# Designing an antibody Fv against a putative pre-16S rRNA nuclease

The target was the putative pre-16S rRNA nuclease of *Mycoplasmopsis pulmonis*.

Target sequence: MAKVMRKIALDLGTKSCGFAISDPISNSFAIPLENFFFEENNFKKVINKLKHYEKKYEFDTIILGYPLRMTGTRSERSIMVEEFEKLLRKTFSQRIVLVDERLSTVKAKAMLKETNISQSKIKEKKDSMAAALLLNYYLNNFLGVR

Starting Fv: VH: QVQLQESGPGLVKPSETLSLTCTVSGFSISSNDWHWVRQAPGKGLEWLGVITKKGRTLYNTPFTSRLTISVDTSKNQFSLKLSSVTAADTAVYYCARFSSFGFDHWGQGTLVTVSS VL: EIVLTQSPDFQSVTPKEKVTITCRASQSVELSLHWYQQKPDQSPKLLIKHAFLLHSGIPSRFSGSGSGTDFTLTINSLEAEDAATYYCQQHLGRQITFGQGTKLEIK

Co-folded model of the target and the binder:
């Protein structure tokens, strides 16, 4: 049985991080994991949580949501994510891919229309659903892109 | 709208091969993962296996030696073959699509009886 | 293999009552737990996805909760049409598994 290396996605905030992982069979869709809460800006705790997932799941790619303003310019949150990316690269050998959250929002709405899942209900319930939408966008549009 | 329809013989003799086809309409078969699930009379749902959009298969462990799932993209169909059947394989067989967040589309099911 | 155990196996219920069905996983499935309704001679119908998300077209009297190993499907005010068998299903592992089912009858 050929081994499928999974992809994990993070939706990072200042006090919380949503996690999602790709399906173990074919990397066809995202499975939300959890909303992880931590003390404001204590990103080392997010790193430790990701190390826990590394022991539990075999993934070769870390997808990190990149929140730009709708104008395409960098925001304070964009800068936070860039600093966290440096910490990821220092800690993990997996491929790290930044995914523009603007593009994922458009494609996620199209995908949700086909799957009959409510966008507002996902956002209302869990940050891990937002990570899953980001990962679904990556899996359907960028898988296999170098 | 995606629609799935199972077809095949309703009666199979013991030791022979059960063969079913699922015809998919309203969506390209090459863009999704497709599953077979069965249900013995009066019993629960049992996942049999999947064929992925890249042609990979994964089978439920008890069936790995007897089960083959395949796809025919030109007919927009995928198929099930279960060899060496016994009365325990009598069940309603469903084809299904797992899309993003669940089995959101199912065929109507076809009863296959294994009887001498 | 991740085993899903539902409780109860069977319940006779009265319309307008609140009904609770549980599903326990033998190991954590995170939020990857889905609920289905199956009426006699019909295909299963997706109700709840990822523990808490109501599928499109499903009445709001249905809700789901839980994470990890313990999950609950709730029918807040039972209607006669809700008589059916209910299944939980997980998709976190490589092997998809279903619970054994919970049959609800109207009495």
């Amino acid at each position: 049985m050929a081994k499928v290396m999974r992809k994990i996605a993070l939706d990072l905030g200042t006090k919380s991080c949503g996690f999602a992982i790709s399906d173990p069979i074919s990397n066809s869709f995202a499975i939300p994991l959890e909303n992880f809460f931590f003390e404001e800006n204590n990103f080392k705790k997010v790193i430790n949580k990701l190390k826990h997932y590394e022991k539990k799941y075999e993934f070769d790619t870390i997808i990190l949501g990149y929140p730009l303003r709708m104008t395409g310019t960098r925001s304070e949150r964009s800068i936070m994510v860039e600093e966290f990316e440096k910490l990821l690269r220092k800690t993990f050998s997996q491929r790290i891919v930044l995914v523009d959250e603007r593009l994922s929002t458009v494609k996620a709405k199209a995908m949700l229309k086909e799957t009959n899942i409510s966008q507002s209900k996902i956002k209302e319930k869990k940050d891990s659903m937002a990570a899953a939408l980001l990962l679904n966008y990556y899996l359907n549009n960028f898988l296999g892109v170098r | 709208q995606v629609q799935l329809q199972e077809s095949g013989p309703g009666l199979v003799k013991p030791s022979e091969t059960l063969s079913l086809t699922c015809t998919v309409s309203g969506f390209s078969i090459s863009s999704n993962d497709w599953h077979w699930v069965r249900q013995a009379p009066g019993k629960g749902l049992e996942w049999l296996g999947v064929i992925t959009k890249k042609g990979r298969t994964l089978y439920n462990t008890p069936f790995t030696s007897r089960l083959t799932i395949s796809v025919d993209t030109s007919k927009n169909q995928f198929s099930l073959k279960l060899s060496s059947v016994t009365a325990a394989d009598t069940a309603v067989y469903y084809c299904a699509r797992f899309s993003s967040f669940g089995f959101d589309h199912w065929g109507q099911g076809t009863l296959v009886t294994v009887s001498s | 293999e991740i085993v899903l155990t539902q409780s109860p196996d069977f319940q006779s219920v009265t319309p307008k009552e609140k009904v609770t069905i549980t599903c326990r996983a033998s190991q954590s499935v995170e939020l990857s737990l889905h609920w289905y309704q199956q009426k006699p001679d019909q295909s299963p119908k997706l109700l709840i996805k990822h523990a808490f998300l109501l599928h499109s077209g499903i009445p709001s009297r249905f809700s789901g909760s839980g994470s990890g190993t313990d999950f609950t499907l709730t029918i807040n005010s039972l209607e006669a049409e809700d008589a059916a068998t209910y299944y939980c299903q997980q998709h976190l592992g490589r092997q998809i598994t279903f619970g054994q089912g919970t049959k609800l009858e109207i009495k």

All structures and effects on binding described here came from computer prediction, not from experiment.

## CDR-L1 and CDR-L2

The first variant combined H:R56N, L:V29I, L:E30D and L:G93T (H: and L: mark the sequentially numbered heavy and light chains; target residues have no prefix). The modelled interface improved, making this the best design so far. In CDR-L1, L:Glu30 had packed against Leu33 and formed a salt bridge with Lys56, but lay near the like-charged Glu34. The shorter aspartate kept both favorable contacts, avoided Glu34 and hydrogen-bonded to Tyr57. This plausibly helped, although H:Asn56 in CDR-H2 also gained contact with Met1, and no change was tested alone.

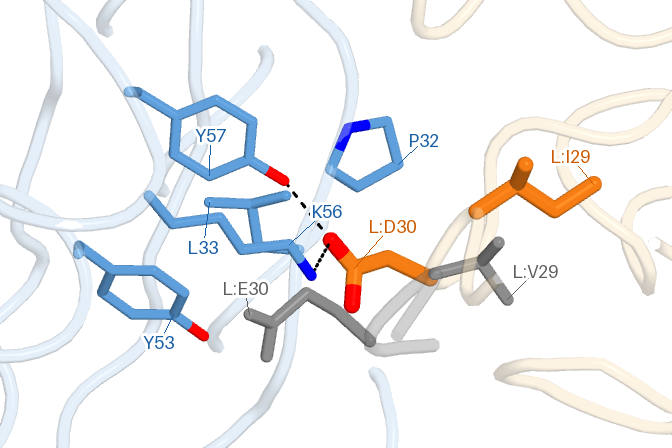
L:E30D and L:V29I near Leu33, Lys56 and Tyr57, with old side chains gray, new ones orange and target residues blue. Throughout, dashed lines are the polar contacts of just the one model drawn; the text goes by what most predictions agree on, which may be fewer bonds.

L:L31S with L:F52N left the prediction about level and was not kept. L:Phe52 in CDR-L2 had rested against Leu112, Ile117, Lys125 and Met129, whereas asparagine only grazed that area. Position L:31 was marginal either way. New heavy-chain contacts may have offset the lost packing.

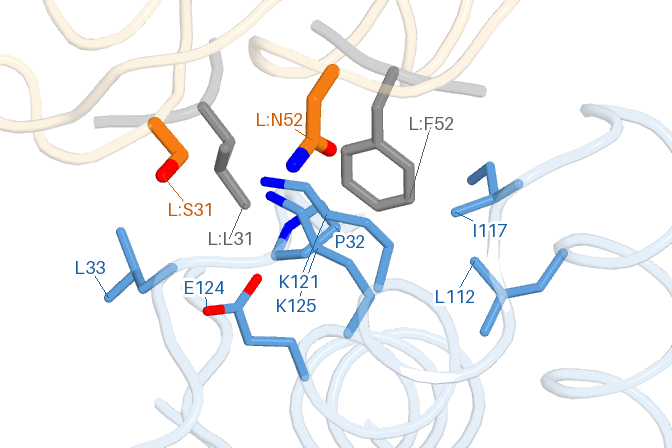
L:F52N and L:L31S with Pro32, Leu33, Ile117 and Lys125.

## Around the target's Phe29

Pairing H:S99I with L:H91V made no appreciable difference, and both were dropped. In CDR-L3, the smaller valine gave up the histidine's packing against Ile25 and Phe29, while H:Ile99 in CDR-H3 found no steady partner. Contacts shifted elsewhere without clearly explaining the tie.

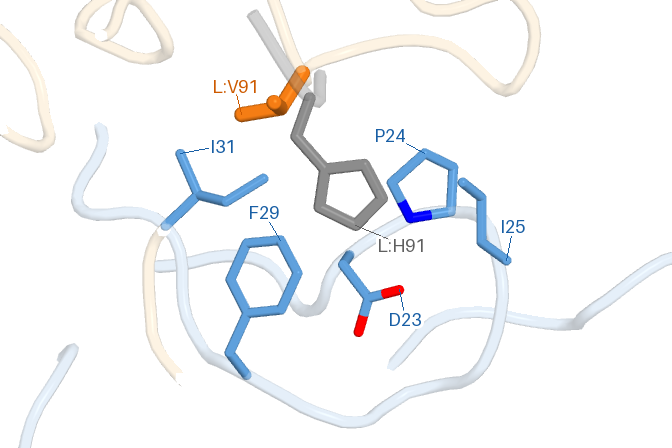
L:H91V beside Pro24, Ile25, Phe29 and Ile31.

H:D33L with H:F101M also drew level and was set aside. Leucine in CDR-H1 removed a negative charge near Asp23 but sacrificed a hydrogen bond to Ser26, effects that may have cancelled. In CDR-H3, methionine lost the phenylalanine's contact with Met111.

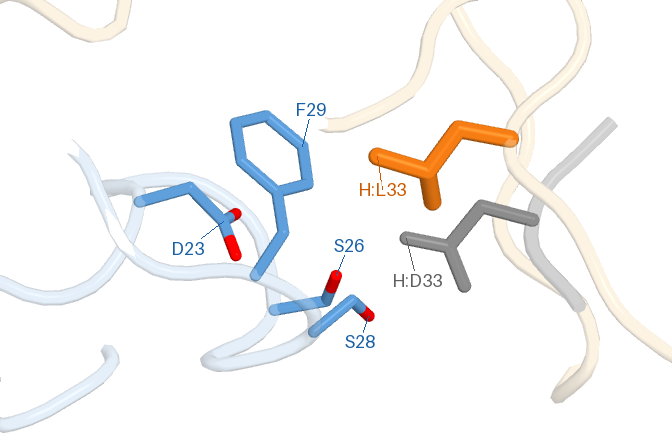
H:D33L among Asp23, Ser26, Ser28 and Phe29.

## The target's Lys56 and Tyr57

The variant carrying H:S100V, L:D30Y and L:L31K came out behind in the prediction and was discarded. L:Tyr30 lay against Leu33, Glu34 and Tyr53 and hydrogen-bonded to Lys56, but the salt bridge and the bond to Tyr57 were gone. H:Val100 added contact with Met111, and L:Lys31 stayed peripheral. The extra packing apparently could not replace the aspartate's polar interactions.

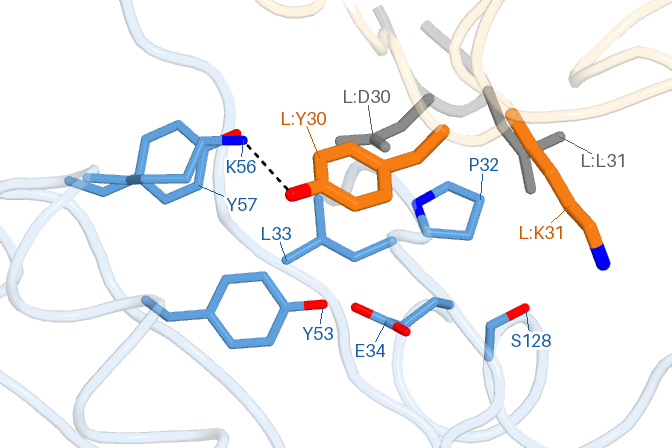
L:D30Y and L:L31K near Leu33, Tyr53, Lys56 and Tyr57.

## CDR-H2, CDR-H3 and CDR-L3

With H:T52Q, H:L58I, H:S100Y and L:F52D, the modelled interface deteriorated sharply, and none was retained. The original residues had contacted Ser26, Ile25, Phe29 and the Met129 patch, respectively. The variant could not be placed reliably on the target, so crowding by tyrosine or the cost of a charge on a greasy surface remained conjecture.

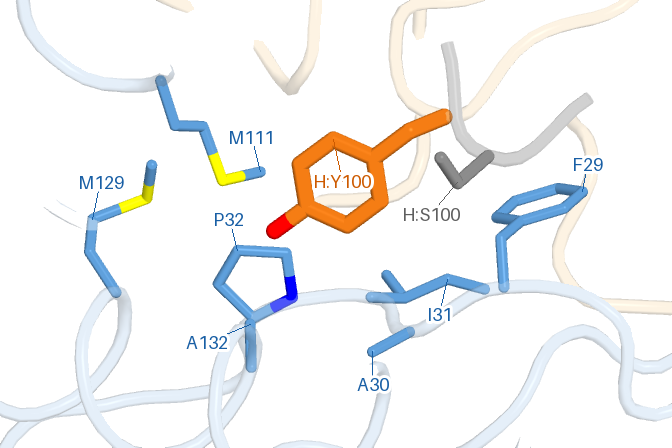
H:S100Y with Phe29, Ala30, Met111 and Met129.

H:N56L with H:S99M fell far behind and was likewise rejected. H:Asn56 had touched Met1, and H:Ser99 had only brushed Phe29. Again no dependable binding geometry emerged, leaving no new contacts to explain the loss.

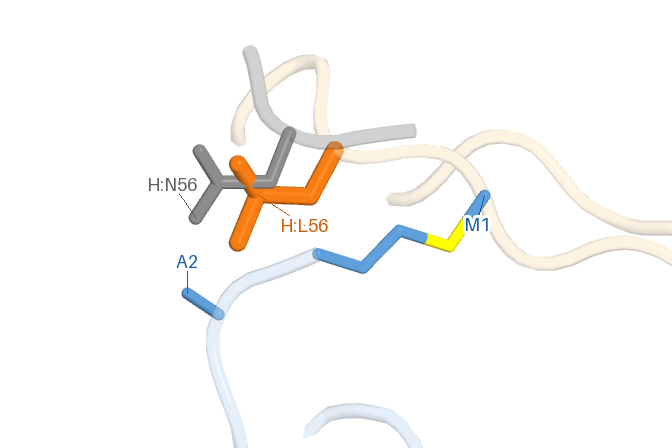
H:N56L beside Met1 and Ala2.

Next came H:L58Y, H:S100E and L:L92I, which came out far ahead in the prediction and became the best design so far. H:Glu100 kept the contact with Phe29 and, being longer than serine, reached Asn136 with a hydrogen bond. H:Tyr58 still packed against Ile25. L:Ile92 preserved both the backbone hydrogen bond to Arg6 and the packing against Tyr57. The new bond or a closer fit of either hydrophobic side chain could have contributed.

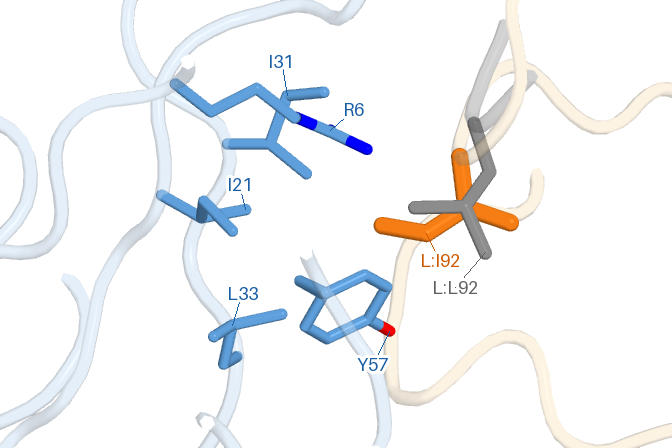
L:L92I among Arg6, Ile21, Ile31, Leu33 and Tyr57.

H:T52N, H:K53L and L:R94V produced little net change and were not adopted. H:Asn52 traded packing against Ser26 for a hydrogen bond to the Ile25 backbone, H:Leu53 reached Val145, and L:Val94 leaned on Pro24 where arginine had met Ile25. These looked like exchanges of similar worth.

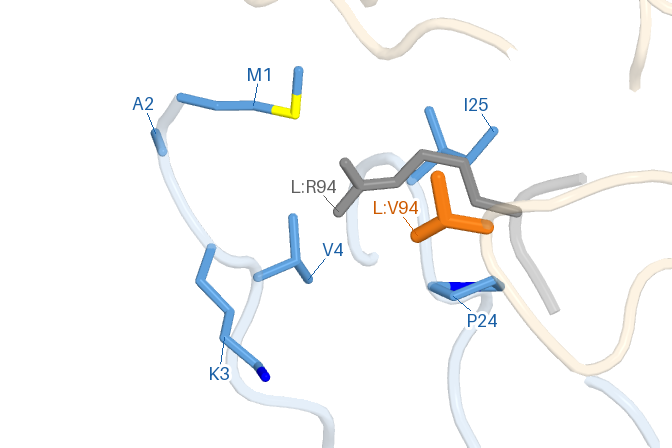
L:R94V near Val4, Pro24 and Ile25.

The prediction held steady for H:K53L with H:S99T, so the best design so far stood. Both positions only skimmed the target before and after. A salt bridge appeared between H:Glu100 and Arg146, perhaps offset by L:Asp30 approaching Glu34.

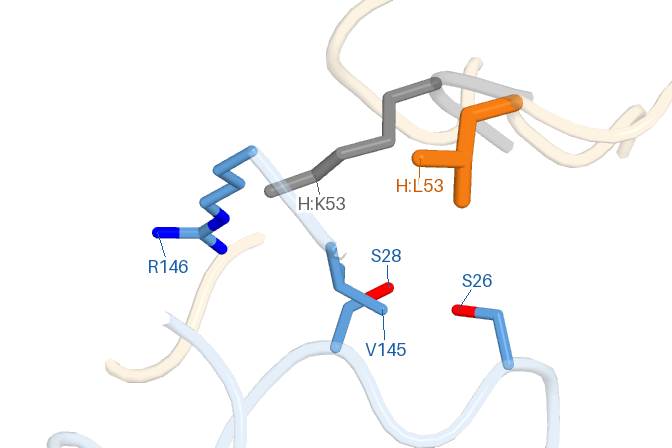
H:K53L with Ser26, Ser28, Val145 and Arg146.

Under H:S99M, H:E100I and L:T93M the modelled interface deteriorated, and the variant was dropped. H:Ile100 exchanged the Asn136 bond for contact with Met111, and L:Met93 reached Tyr57. H:Met99 hardly engaged Phe29. Its presence in two losing variants suggested that a long side chain suited this CDR-H3 position poorly, though it was never tested alone.

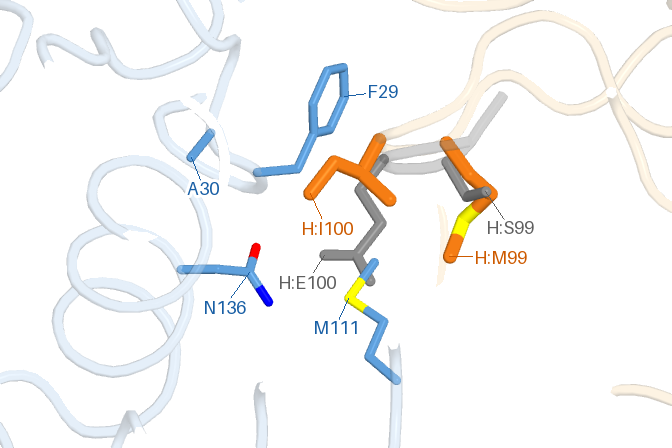
H:E100I and H:S99M near Phe29, Met111 and Asn136.

## Contacts with the target's helices

H:Y58I, H:E100S and L:F52V together matched the best design so far without replacing it. H:Ile58 still covered Ile25, H:Ser100 lost the Asn136 bond, and L:Val52 kept Lys125 but released Met129. Two of the three changes behind the earlier large gain had thus been replaced at no evident cost, pointing indirectly to the remaining one, L:Ile92.

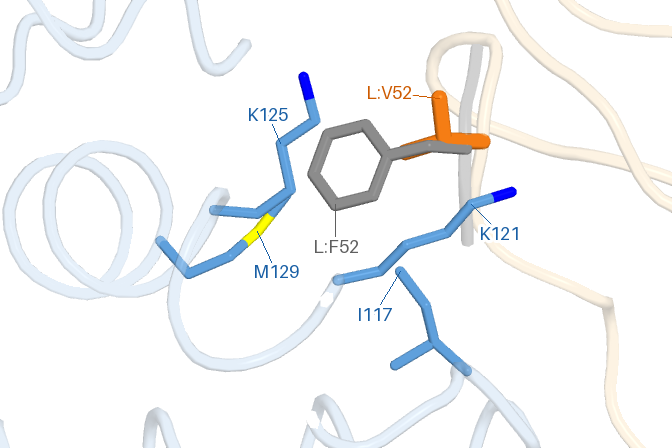
L:F52V facing Ile117, Lys121, Lys125 and Met129.

A variant with H:D33H, H:E100Q, L:D30M and L:S56N came out far behind in the prediction and was discarded. H:Gln100 preserved the glutamate's contacts, H:His33 hydrogen-bonded to Ser26 and Ser28, and L:Asn56 had no steady partner. L:Met30, like tyrosine before it, gained packing but forfeited the Lys56 salt bridge and the Tyr57 bond. That was the likeliest cause, although CDR-H2 also lost contacts with Ile25 and Ser26.

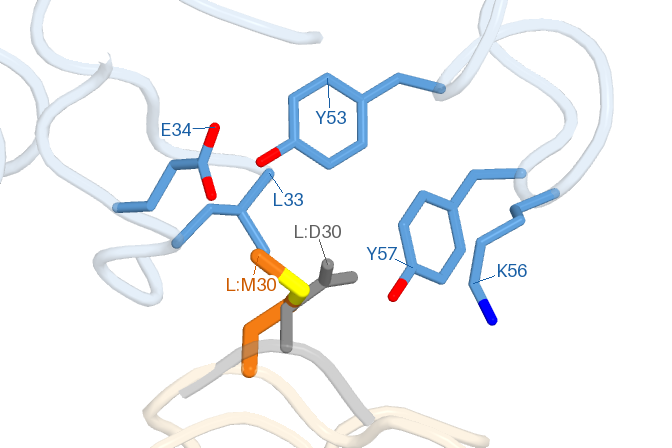
L:D30M among Leu33, Glu34, Tyr53, Lys56 and Tyr57.

H:Y59M with H:E100I was essentially neutral and was not carried forward. Position H:59 in CDR-H2 made no lasting contact in either form. Isoleucine packed against Ala30 and Asn136 with no side-chain hydrogen bond, again suggesting that the glutamate's bond was dispensable.

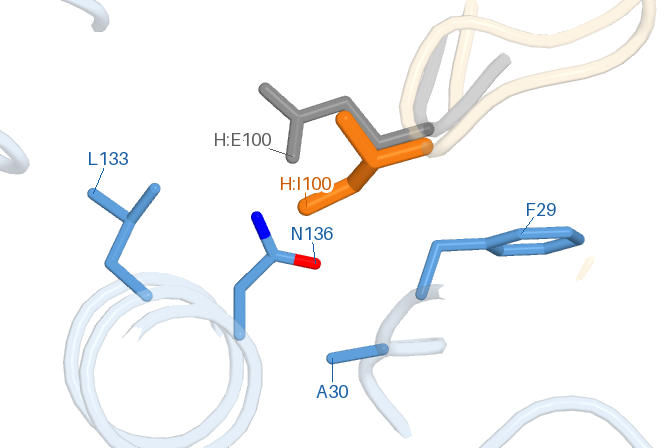
H:E100I beside Phe29, Ala30, Leu133 and Asn136.

## The target segment from Pro24 to Ile31

When H:S99T was paired with L:S32A, the modelled interface improved, and this became the best design so far. Like the serines they replaced, H:Thr99 only brushed Phe29 and L:Ala32 in CDR-L1 only brushed Ile31. However, L:His91 shifted its packing from Pro24, Ile25 and Phe29 to Ile31, so the benefit may have been indirect. H:S99T had been neutral alongside H:K53L, which hinted at a role for the alanine or for the pairing.

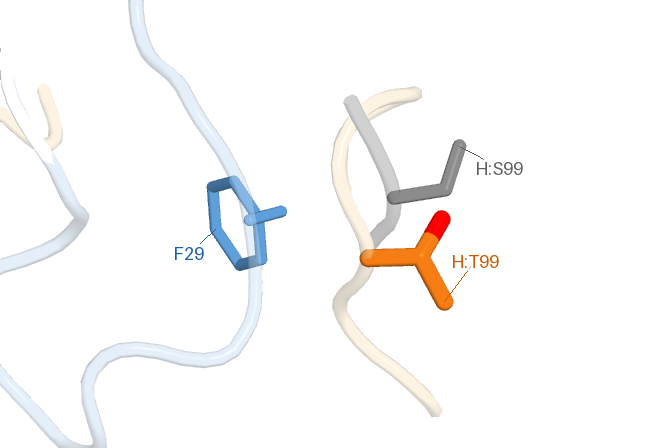
H:S99T next to Phe29.

H:I29V, H:T52N, H:K53L and L:H91V left the prediction about unchanged and were not kept. H:Asn52 again bonded to the Ile25 backbone, and L:Val91 met Ile31 as histidine had, consistent with a mainly nonpolar role there. H:Val29 in CDR-H1 and H:Leu53 made little or no contact.

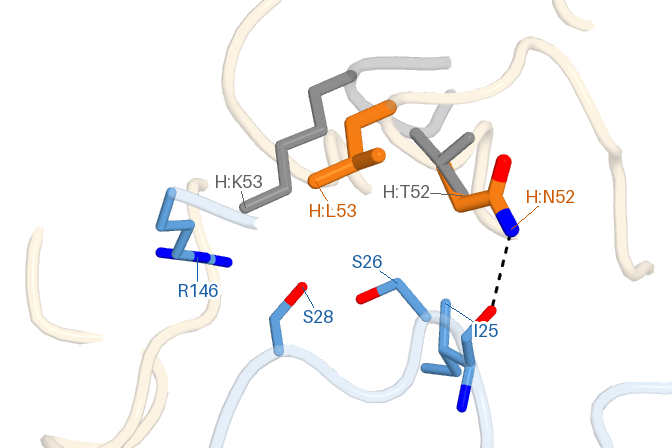
H:T52N and H:K53L near Ile25, Ser26, Ser28 and Arg146.

## The interface as a whole

The best design overall carried H:R56N, H:L58Y, H:S99T, H:S100E, L:V29I, L:E30D, L:S32A, L:L92I and L:G93T. It came out far ahead of the start in the prediction, with a confidently modelled interface.

Final Fv: VH: QVQLQESGPGLVKPSETLSLTCTVSGFSISSNDWHWVRQAPGKGLEWLGVITKKGNTYYNTPFTSRLTISVDTSKNQFSLKLSSVTAADTAVYYCARFTEFGFDHWGQGTLVTVSS VL: EIVLTQSPDFQSVTPKEKVTITCRASQSIDLALHWYQQKPDQSPKLLIKHAFLLHSGIPSRFSGSGSGTDFTLTINSLEAEDAATYYCQQHITRQITFGQGTKLEIK

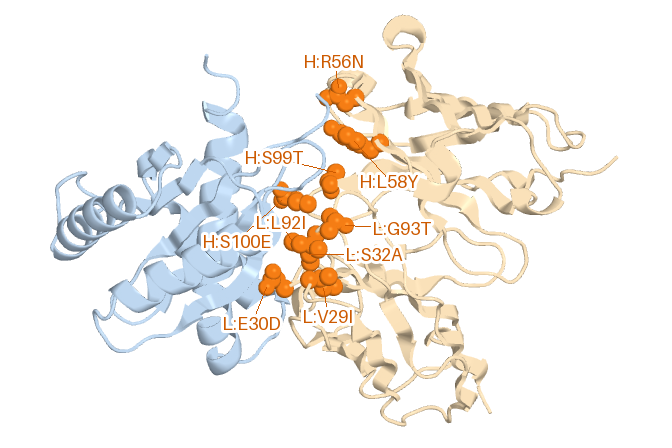
The final complex, with the target pale blue, the binder pale orange and side chains that differ from the start as orange spheres.

The predictions favored a short acidic side chain at L:30, able to pair with Lys56 and bond to Tyr57. They also appeared to favor a branched hydrophobic residue, isoleucine, at L:92 against Ile31 and Tyr57, and small residues at L:32 and H:99. Each preference was inferred from changes made in groups.

Nonpolar packing carried much of the remaining interface: H:Val50 and H:Tyr58 on Ile25, H:Phe98 on Phe29, L:Leu31 and L:His50 on Pro32, and L:Phe52 and L:Leu53 on Met129. H:Asp33 and H:Thr52 supplied polar partners for Ser26. Position H:100 accepted glutamate, serine or isoleucine, and L:52 tolerated smaller neutral residues.

The predictions argued against trading the L:30 carboxylate for bulk and, less firmly, against methionine at H:99 or the combination containing H:Tyr100 and L:Asp52. Added contacts alone did not reliably improve predicted binding.